# Shaping a nanobody against a bacterial UPF0033 protein

The target was a bacterial UPF0033 domain-containing protein: MAEIKPDVIRDCKGMSCPLPVLHTKKAIDKMEVGQILKMETLDPASWGDLQAWVQRTGNEMVDMKREEGGVHIYYIKKLR

The starting binder was a 122-residue nanobody (VHH): QWQLVESGGGLVQAGGSLRLSCTASGFTYDLDAMGWYRQTAGNEREWVAFIDSLGFTSYADSVKGRFTISRDNAKNTVYLQMNSLKPEDTAVYYCAAHMWPSEDSDEINMYWGQGTPVTVSS

Modelled complex:
Amino acid sequence: MAEIKPDVIRDCKGMSCPLPVLHTKKAIDKMEVGQILKMETLDPASWGDLQAWVQRTGNEMVDMKREEGGVHIYYIKKLR
Amino acid sequence: QWQLVESGGGLVQAGGSLRLSCTASGFTYDLDAMGWYRQTAGNEREWVAFIDSLGFTSYADSVKGRFTISRDNAKNTVYLQMNSLKPEDTAVYYCAAHMWPSEDSDEINMYWGQGTPVTVSS
């Protein structure tokens, strides 16, 4: 298994909709092109919203995972 | 001092439509997002919709396909077009605004309007 090494990590597990999207945007805005953000969420909307946000902004969802306890993990690569 | 001023609430029959407005003024910096929440008696406020500074929109599953959020940047105003209203949409609707207090903050600020009541009769 290839492991993805994130450059930036944000824990949004304590946040409700729509806060994880806002935190994703803030983190991406401060990153350099080519860097990878790891996001963690528990809220029900982020699984769809983060995919849509990444597509709309021209960035890349490198991987998405569902883990124990309902935690969702996203690896987002800044392209723009 | 900042204000969020809501309007457009009222009484409507099921299947009808309403358009809520919220105008933001007096904020020192540009808002990062605006949105709508709603609250029924005895329950916590429920997120409904938001629009961010880039025009990205998102909706709660319970309103998808019926509600549309939009923004008029020239007037610092967001709208919630509510179509095909149901009695379960009856609530007080609150405008919310989000603004990062600084580049280094880990917490975004949330600002609330006073709320506008919506009643959908059967």

All structures and binding outcomes described here were computed, and none came from an assay. Numbering runs sequentially along each chain rather than by an antibody scheme, and residues belong to the binder unless labelled as the target's.

The site was largely helical. Target Cys17, Pro18, Leu19, Val21 and Leu22 formed a nonpolar patch, bordered by target His23, Lys25, Lys26 and Lys30. A second helical stretch supplied target Asp49, Ala52, Trp53 and Arg56. The binder's CDR2 loop spanned the patch and this second stretch, while CDR3 reached from the patch toward the lysines.

## The CDR2 and CDR3 contacts

Round 1 tested L54R/W100I/D104Q. Leu54 had rested on target Lys25, with a backbone hydrogen bond to target Arg56. Trp100 had covered target His23 and Lys26, and Asp104 had grazed target Lys26 and Lys30. According to the prediction, the variant bound far worse than the parent sequence, meaning the best design so far. No reliable pose emerged. Arginine near target Lys25 may have caused repulsion, but its effect was not isolated.

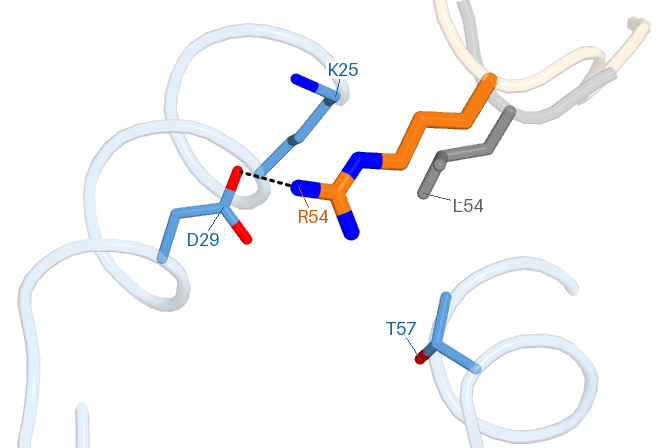
L54R near target Lys25, Asp29 and Thr57, with the old side chain gray, the new one orange and target residues blue. Only one of the repeated predictions is pictured each time, with dashes for its possible hydrogen bonds; the text follows the consensus of the predictions, so the two can differ.

Round 2 combined L54Q/F56L/I108V. Besides Leu54's contacts, this involved Phe56, which lay against target Val21, Asp49, Ala52, Trp53 and Arg56, and Ile108, which touched target Leu22. The combination likely disfavored complex formation. Gln54 kept only the backbone bond, Leu56 reached only target Ala52, and Val108 hardly met the patch. The combined loss of packing was a plausible cause.

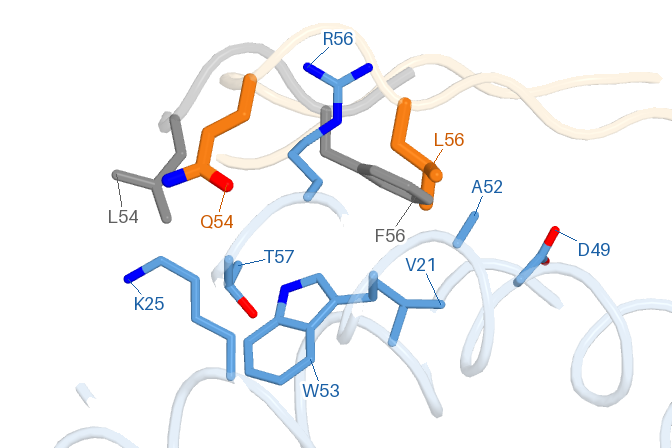
F56L and L54Q among target Val21, Lys25, Asp49, Ala52, Trp53 and Arg56.

Round 3 introduced D52M/H98F/I108W. Asp52 had skimmed target Leu22, Lys25 and Trp53, while His98 and Ile108 leaned on target Leu22. Scoring suggested poorer binding. Yet Met52 packed against target Val21, Leu22, Lys25 and Trp53, Phe98 against target Pro18 and Leu22, and Trp108 against target Leu19. Although Leu54 left target Lys25, the contacts did not readily explain the decline.

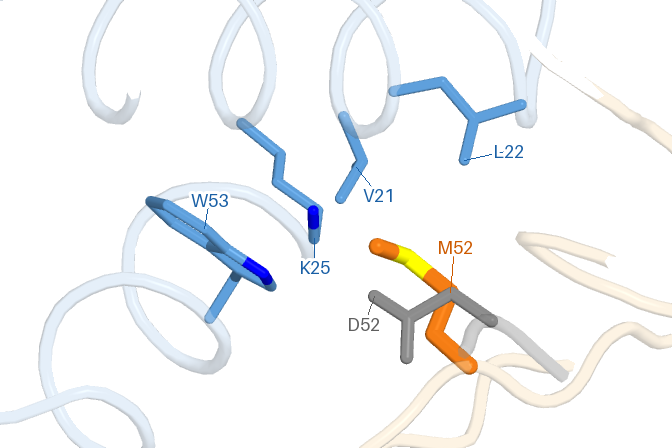
D52M beside target Val21, Leu22, Lys25 and Trp53.

Round 4 made E103W in CDR3, where Glu103 had formed backbone hydrogen bonds to target Lys26 and Lys30. Our model estimated that binding was essentially unchanged. Trp103 kept the first bond, lost the second and lay against target Asp29 and Lys30, perhaps an even trade. The mutation was not kept.

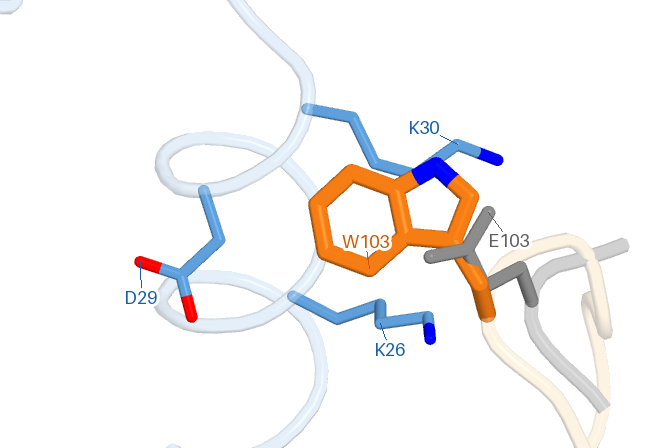
E103W with target Lys26, Asp29 and Lys30.

Round 5 tried F56D, replacing the ring that bridged target Val21 and the helix bearing target Trp53. Honestly, the mutant looked like a large step backward in the prediction. It could not be placed on the target with confidence. A short carboxylate presumably could not replace the ring's packing, and it may have been repelled by target Asp49.

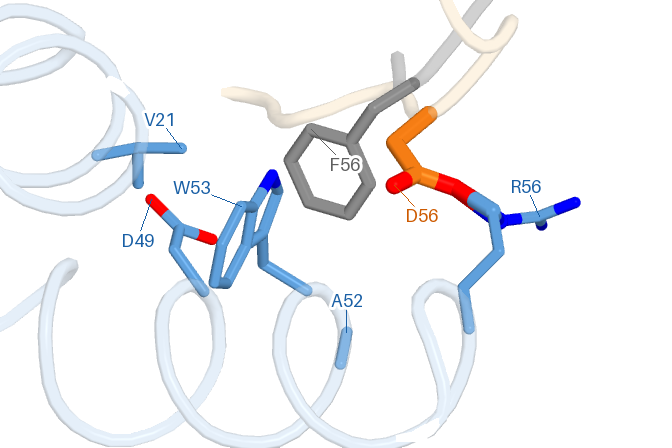
F56D amid target Val21, Asp49, Ala52, Trp53 and Arg56.

Round 6 isolated W100I, removing the indole from target His23 and Lys26. The computed verdict was that binding worsened. Ile100 retained only target Lys26, to which Ser102 lost its backbone bond. Asp32 gained a salt bridge to target Lys25 and Ile108 met target His23, apparently without compensating. A flat ring probably covered this surface better than a branched chain.

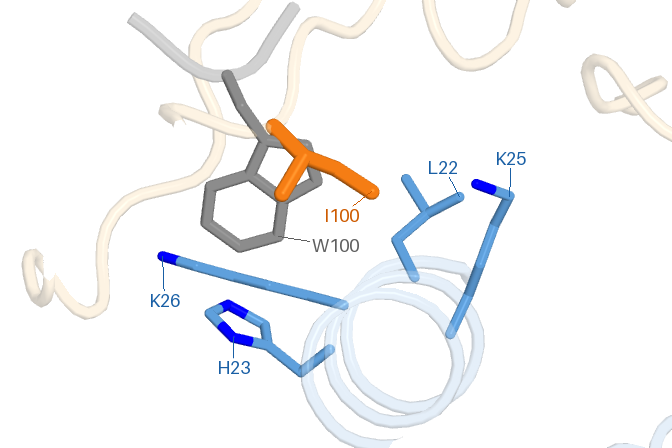
W100I near target Leu22, His23, Lys25 and Lys26.

Round 7 used L54V to shorten the side chain resting on target Lys25. According to the prediction, the variant bound about as well as the parent sequence, which remained the starting design. Val54 lost that packing but preserved the backbone bond to target Arg56, suggesting that leucine's side-chain contact contributed little.

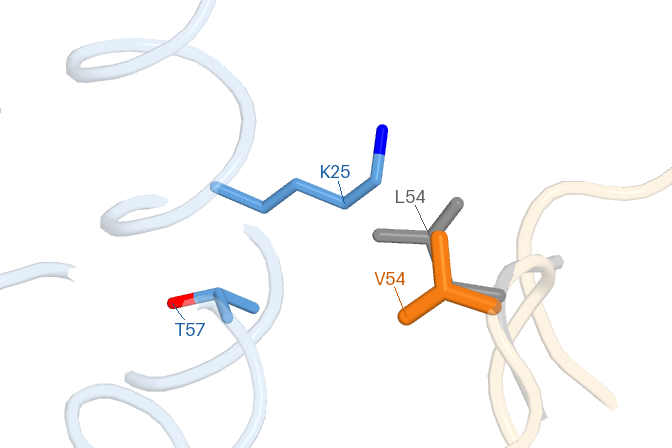
L54V beside target Lys25 and Thr57.

## The nonpolar patch and its neighboring helix

Round 8 made H98Y in CDR3, where histidine had touched only target Leu22. The mutation likely favored complex formation, and the variant became the parent sequence. Tyr98 spread across target Pro18, Leu19 and Leu22. Its larger ring probably shielded more of the nonpolar patch from water.

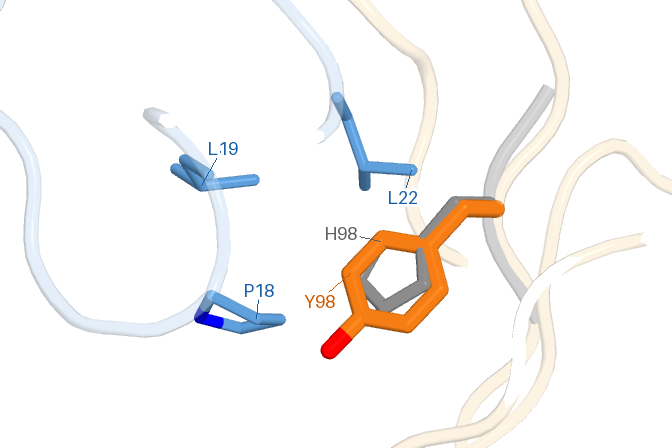
H98Y with target Pro18, Leu19 and Leu22.

Round 9 examined F56L alone, at the ring surrounded by target Val21, Asp49, Ala52, Trp53 and Arg56. Scoring suggested poorer binding. Leu56 touched just target Ala52 and Trp53, and Phe50 slipped from target Leu22. Being hydrophobic seemed insufficient here without phenylalanine's reach and shape.

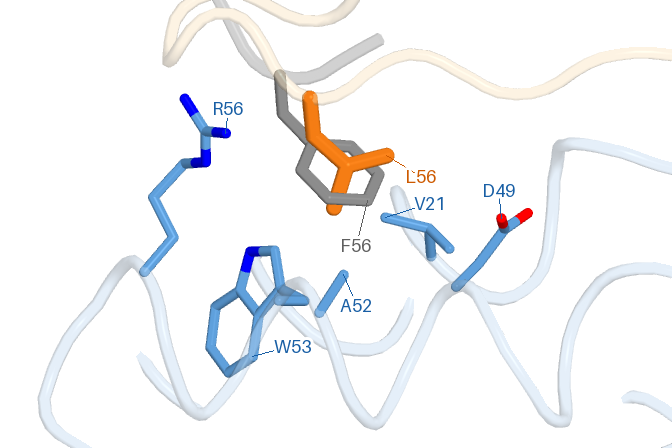
F56L among target Val21, Asp49, Ala52, Trp53 and Arg56.

Round 10 tested Y98R/D104E/D106Q. Tyr98 had covered the patch, whereas Asp104 only brushed target Lys26 and Lys30, and Asp106 target His23. Our model estimated that binding diminished sharply, and it found no dependable pose. Placing a charge on nonpolar surface was a reasonable suspect, although the three mutations were not separated.

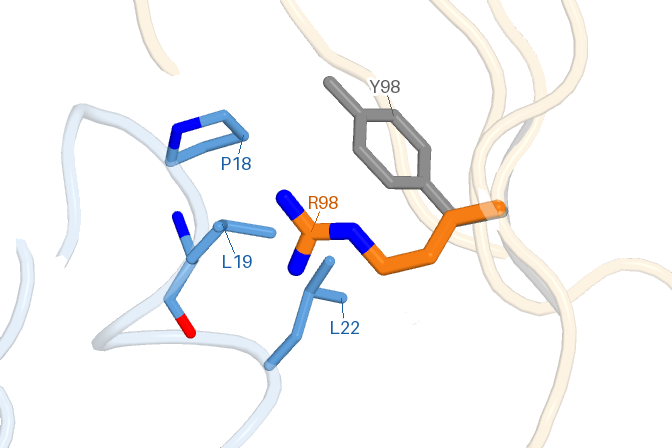
Y98R laid onto the earlier design's pose, with target Pro18, Leu19 and Leu22.

Round 11 made F50S in CDR2, where Phe50 had sat against target Pro18, Val21 and Leu22. The mutant looked like a major step backward in predicted binding. Ser50 reached only target Pro18. Trp47 lost that same proline, Leu54 lost its backbone bond, and Phe56 exchanged target Val21 for target Thr57. The ring at position 50 probably both covered the patch and steadied its neighbors.

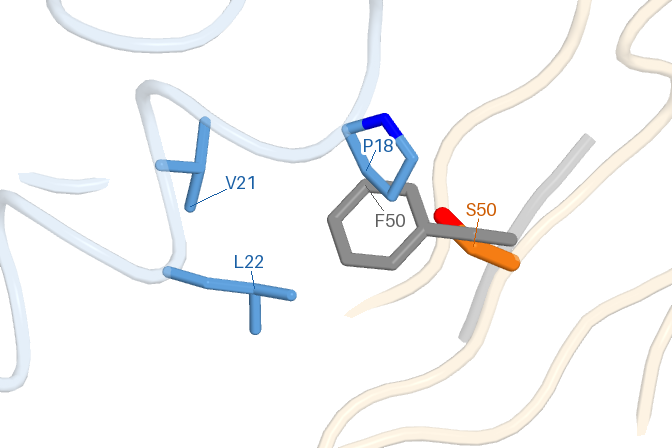
F50S beside target Pro18, Val21 and Leu22.

Round 12 tried F56M, again at the ring between target Val21 and the second helix. The computed verdict was weaker binding. Met56 preserved the old contacts except target Ala52. A flexible chain can reach much the same neighbors as a rigid ring, but it probably fitted them less snugly.

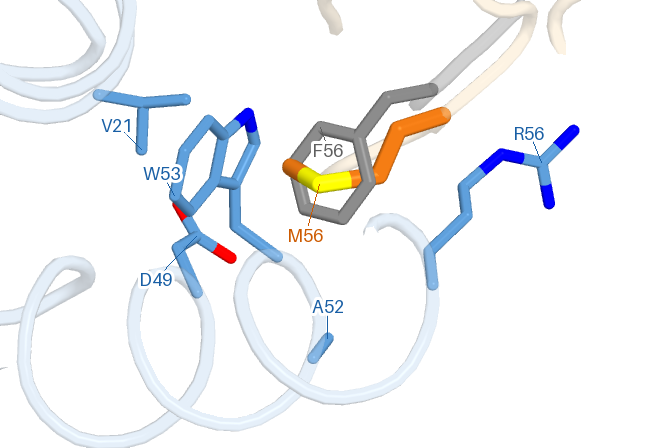
F56M with target Val21, Asp49, Ala52, Trp53 and Arg56.

Round 13 introduced F56R, where phenylalanine's partners included both target Asp49 and target Arg56. According to the prediction, the variant bound far worse than the parent sequence. No trustworthy pose was obtained. Any attraction to the aspartate may have been outweighed by burying a positive charge near the target's own arginine.

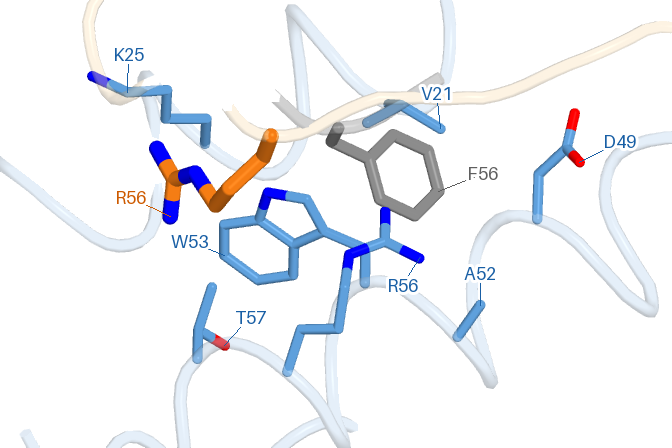
F56R near target Val21, Lys25, Asp49, Ala52, Trp53 and Arg56.

Round 14 combined D52V/Y98M/D104Y. Asp52 had grazed target Trp53, Tyr98 had covered target Pro18, Leu19 and Leu22, and Asp104 had skimmed target Lys26 and Lys30. The set likely disfavored complex formation strongly. Val52 met target Leu22, Met98 missed target Leu19, and Tyr104 remained peripheral. Despite gains elsewhere, Phe50 lost target Val21 and Leu22, and Trp47 lost target Pro18. Poorer coverage of the patch may have been responsible.

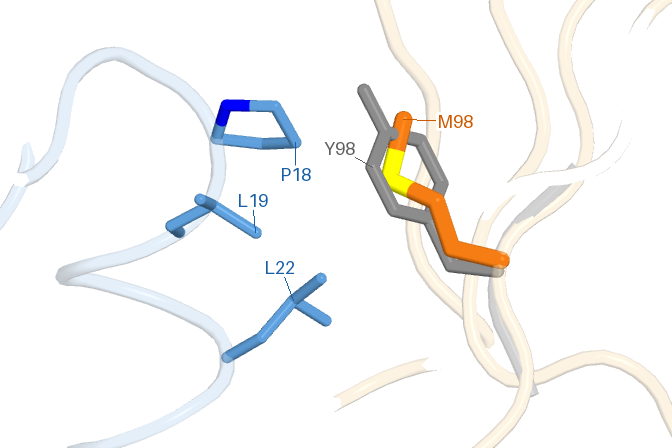
Y98M beside target Pro18, Leu19 and Leu22.

## The charged rim and the adjoining aromatic contacts

Round 15 tested Y29S/L54D/D104E. Tyr29 in CDR1 had no stable target contact, Leu54 lay on target Lys25, and Asp104 was marginal. Our model estimated no appreciable change in binding, so the parent sequence stayed. Asp54 kept the backbone bond and joined Asp52 in salt bridges to target Lys25, which also hydrogen-bonded to Ser53. Ser29 and Glu104 added no contacts, and Phe56 lost target Asp49. The new polar bonds may only have repaid the cost of displacing water.

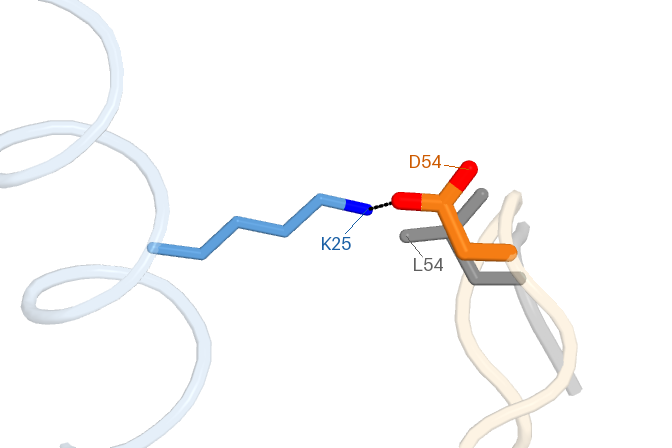
L54D next to target Lys25.

Round 16 tested L54D/S58R/E103Y. Leu54 had rested on target Lys25, Ser58 had hydrogen-bonded to target Asp49, and Glu103 had made a backbone bond to target Lys26. In the prediction the mutant looked like an improvement, and all three mutations entered the parent sequence.

The polar network around target Lys25 reappeared. Arg58 formed a salt bridge with target Asp49 and packed against it and target Ala52, while Tyr103 kept the backbone bond and lay along target Lys30. Trp47, Phe50 and Phe56 each gave up some packing. Since L54D had also appeared in a neutral combination, Arg58 or Tyr103 may have made the difference, but neither was tested alone.

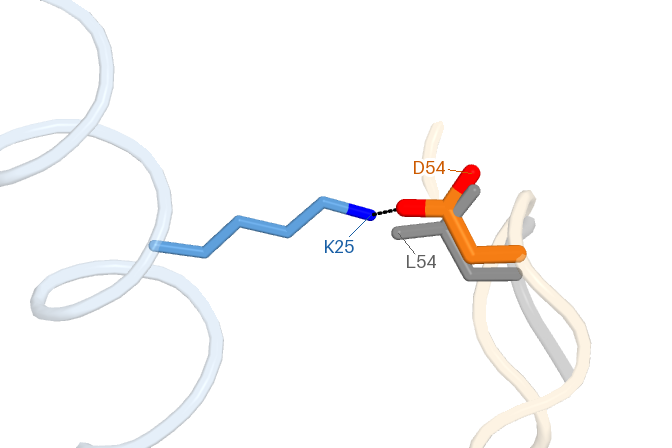
L54D shown with target Lys25.

Round 17 made W100F, at the indole covering target His23 and Lys26. The computed verdict was steady binding, and the parent sequence was retained. Phe100 held both contacts and added target Leu22, while Asp106 gained salt bridges to target Arg10 and Lys30. Set beside W100I, this suggested that an aromatic face mattered more than tryptophan's full size.

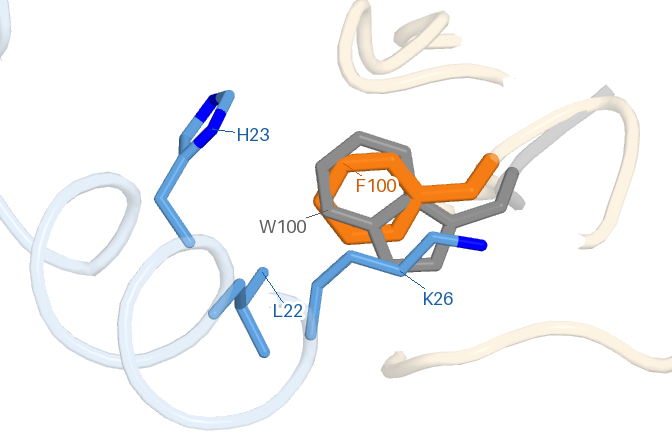
W100F with target Leu22, His23 and Lys26.

Round 18 combined F50Y/D52I/W100F. Phe50 had touched target Pro18 and Val21, Asp52 had paired with target Lys25, and Trp100 had covered target His23 and Lys26. According to the prediction, the variant bound better than the parent sequence, which it replaced.

Tyr50 packed against target Cys17 and Pro18 and hydrogen-bonded to target Asp49. Ile52 and Phe100 both reached target Leu22. Asp54 traded its salt bridge with target Lys25 for packing there, a salt bridge with target Arg56 and a hydrogen bond to target Trp53. Ser53 lost its bond to the lysine, and Arg58 left target Ala52. Because W100F alone was neutral, the gain probably involved F50Y, D52I or both.

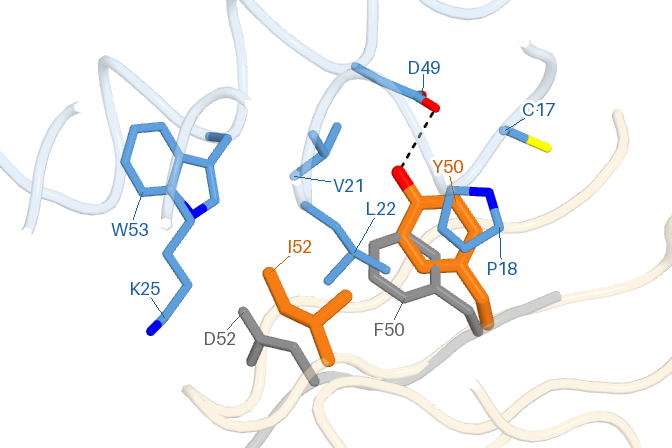
F50Y and D52I among target Cys17, Pro18, Val21, Leu22, Lys25, Asp49 and Trp53.

Round 19 made F56Y, adding a hydroxyl to the ring that touched target Val21, Ala52, Trp53 and Arg56. The mutation likely disfavored complex formation by a wide margin. Tyr56 nevertheless kept those contacts, packed against target Asp49 and hydrogen-bonded to its side chain and backbone. The contacts did not explain the result, though stripping water from the hydroxyl may have cost more than the bonds returned.

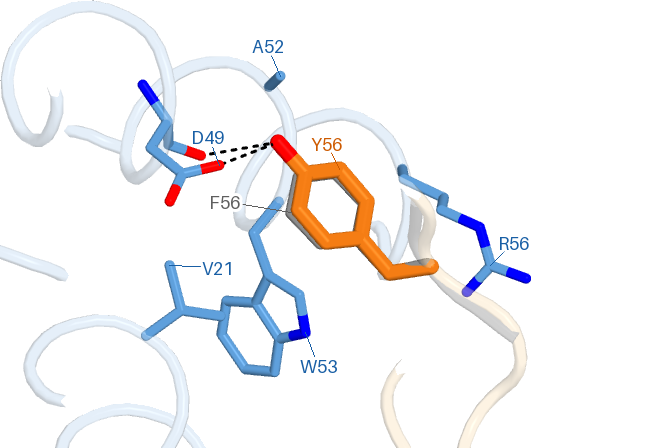
F56Y amid target Val21, Asp49, Ala52, Trp53 and Arg56.

## The whole interface

The best design came from round 18, carried F50Y/D52I/L54D/S58R/H98Y/W100F/E103Y, and was predicted to bind far better than the start: QWQLVESGGGLVQAGGSLRLSCTASGFTYDLDAMGWYRQTAGNEREWVAYIISDGFTRYADSVKGRFTISRDNAKNTVYLQMNSLKPEDTAVYYCAAYMFPSYDSDEINMYWGQGTPVTVSS

Its interface was modelled with confidence. Among the unchanged residues, Ala33, Trp47 and Ile108 helped cover the patch, Ser102 and Ser105 made backbone bonds to target Lys26, and Asp106 paired with target Arg10.

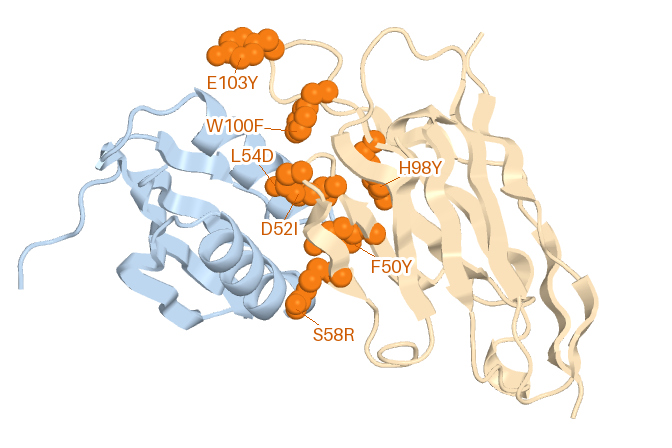
The final complex, with the target pale blue, the binder pale orange and side chains that differ from the start as orange spheres.

For this target, the predictions favored aromatic side chains at binder positions 50, 56, 98 and 100. Position 56 preferred phenylalanine against target Val21 and the second helix over every replacement tried. Tyrosine at 98, spanning target Pro18, Leu19 and Leu22, gave the only gain traced to a single mutation. Position 50 accommodated phenylalanine or tyrosine by target Pro18, and position 100 tryptophan or phenylalanine over target His23 and Lys26.

Around that core, the favored combinations placed isoleucine at 52 on target Leu22, aspartate at 54 near target Lys25 and Arg56, arginine at 58 opposite target Asp49, and tyrosine at 103 along target Lys30. Positions 54 and 103 tolerated several side chains, perhaps because they bonded partly through the backbone.

The predictions argued against serine at 50, isoleucine at 100, and charged, aliphatic or hydroxyl-bearing replacements at 56. Arginine at 54 or 98 was also suspect, although seen only in combinations. Extra contacts alone did not ensure better predicted binding, which favored well-fitted rings on the nonpolar surface and complementary charges at its rim.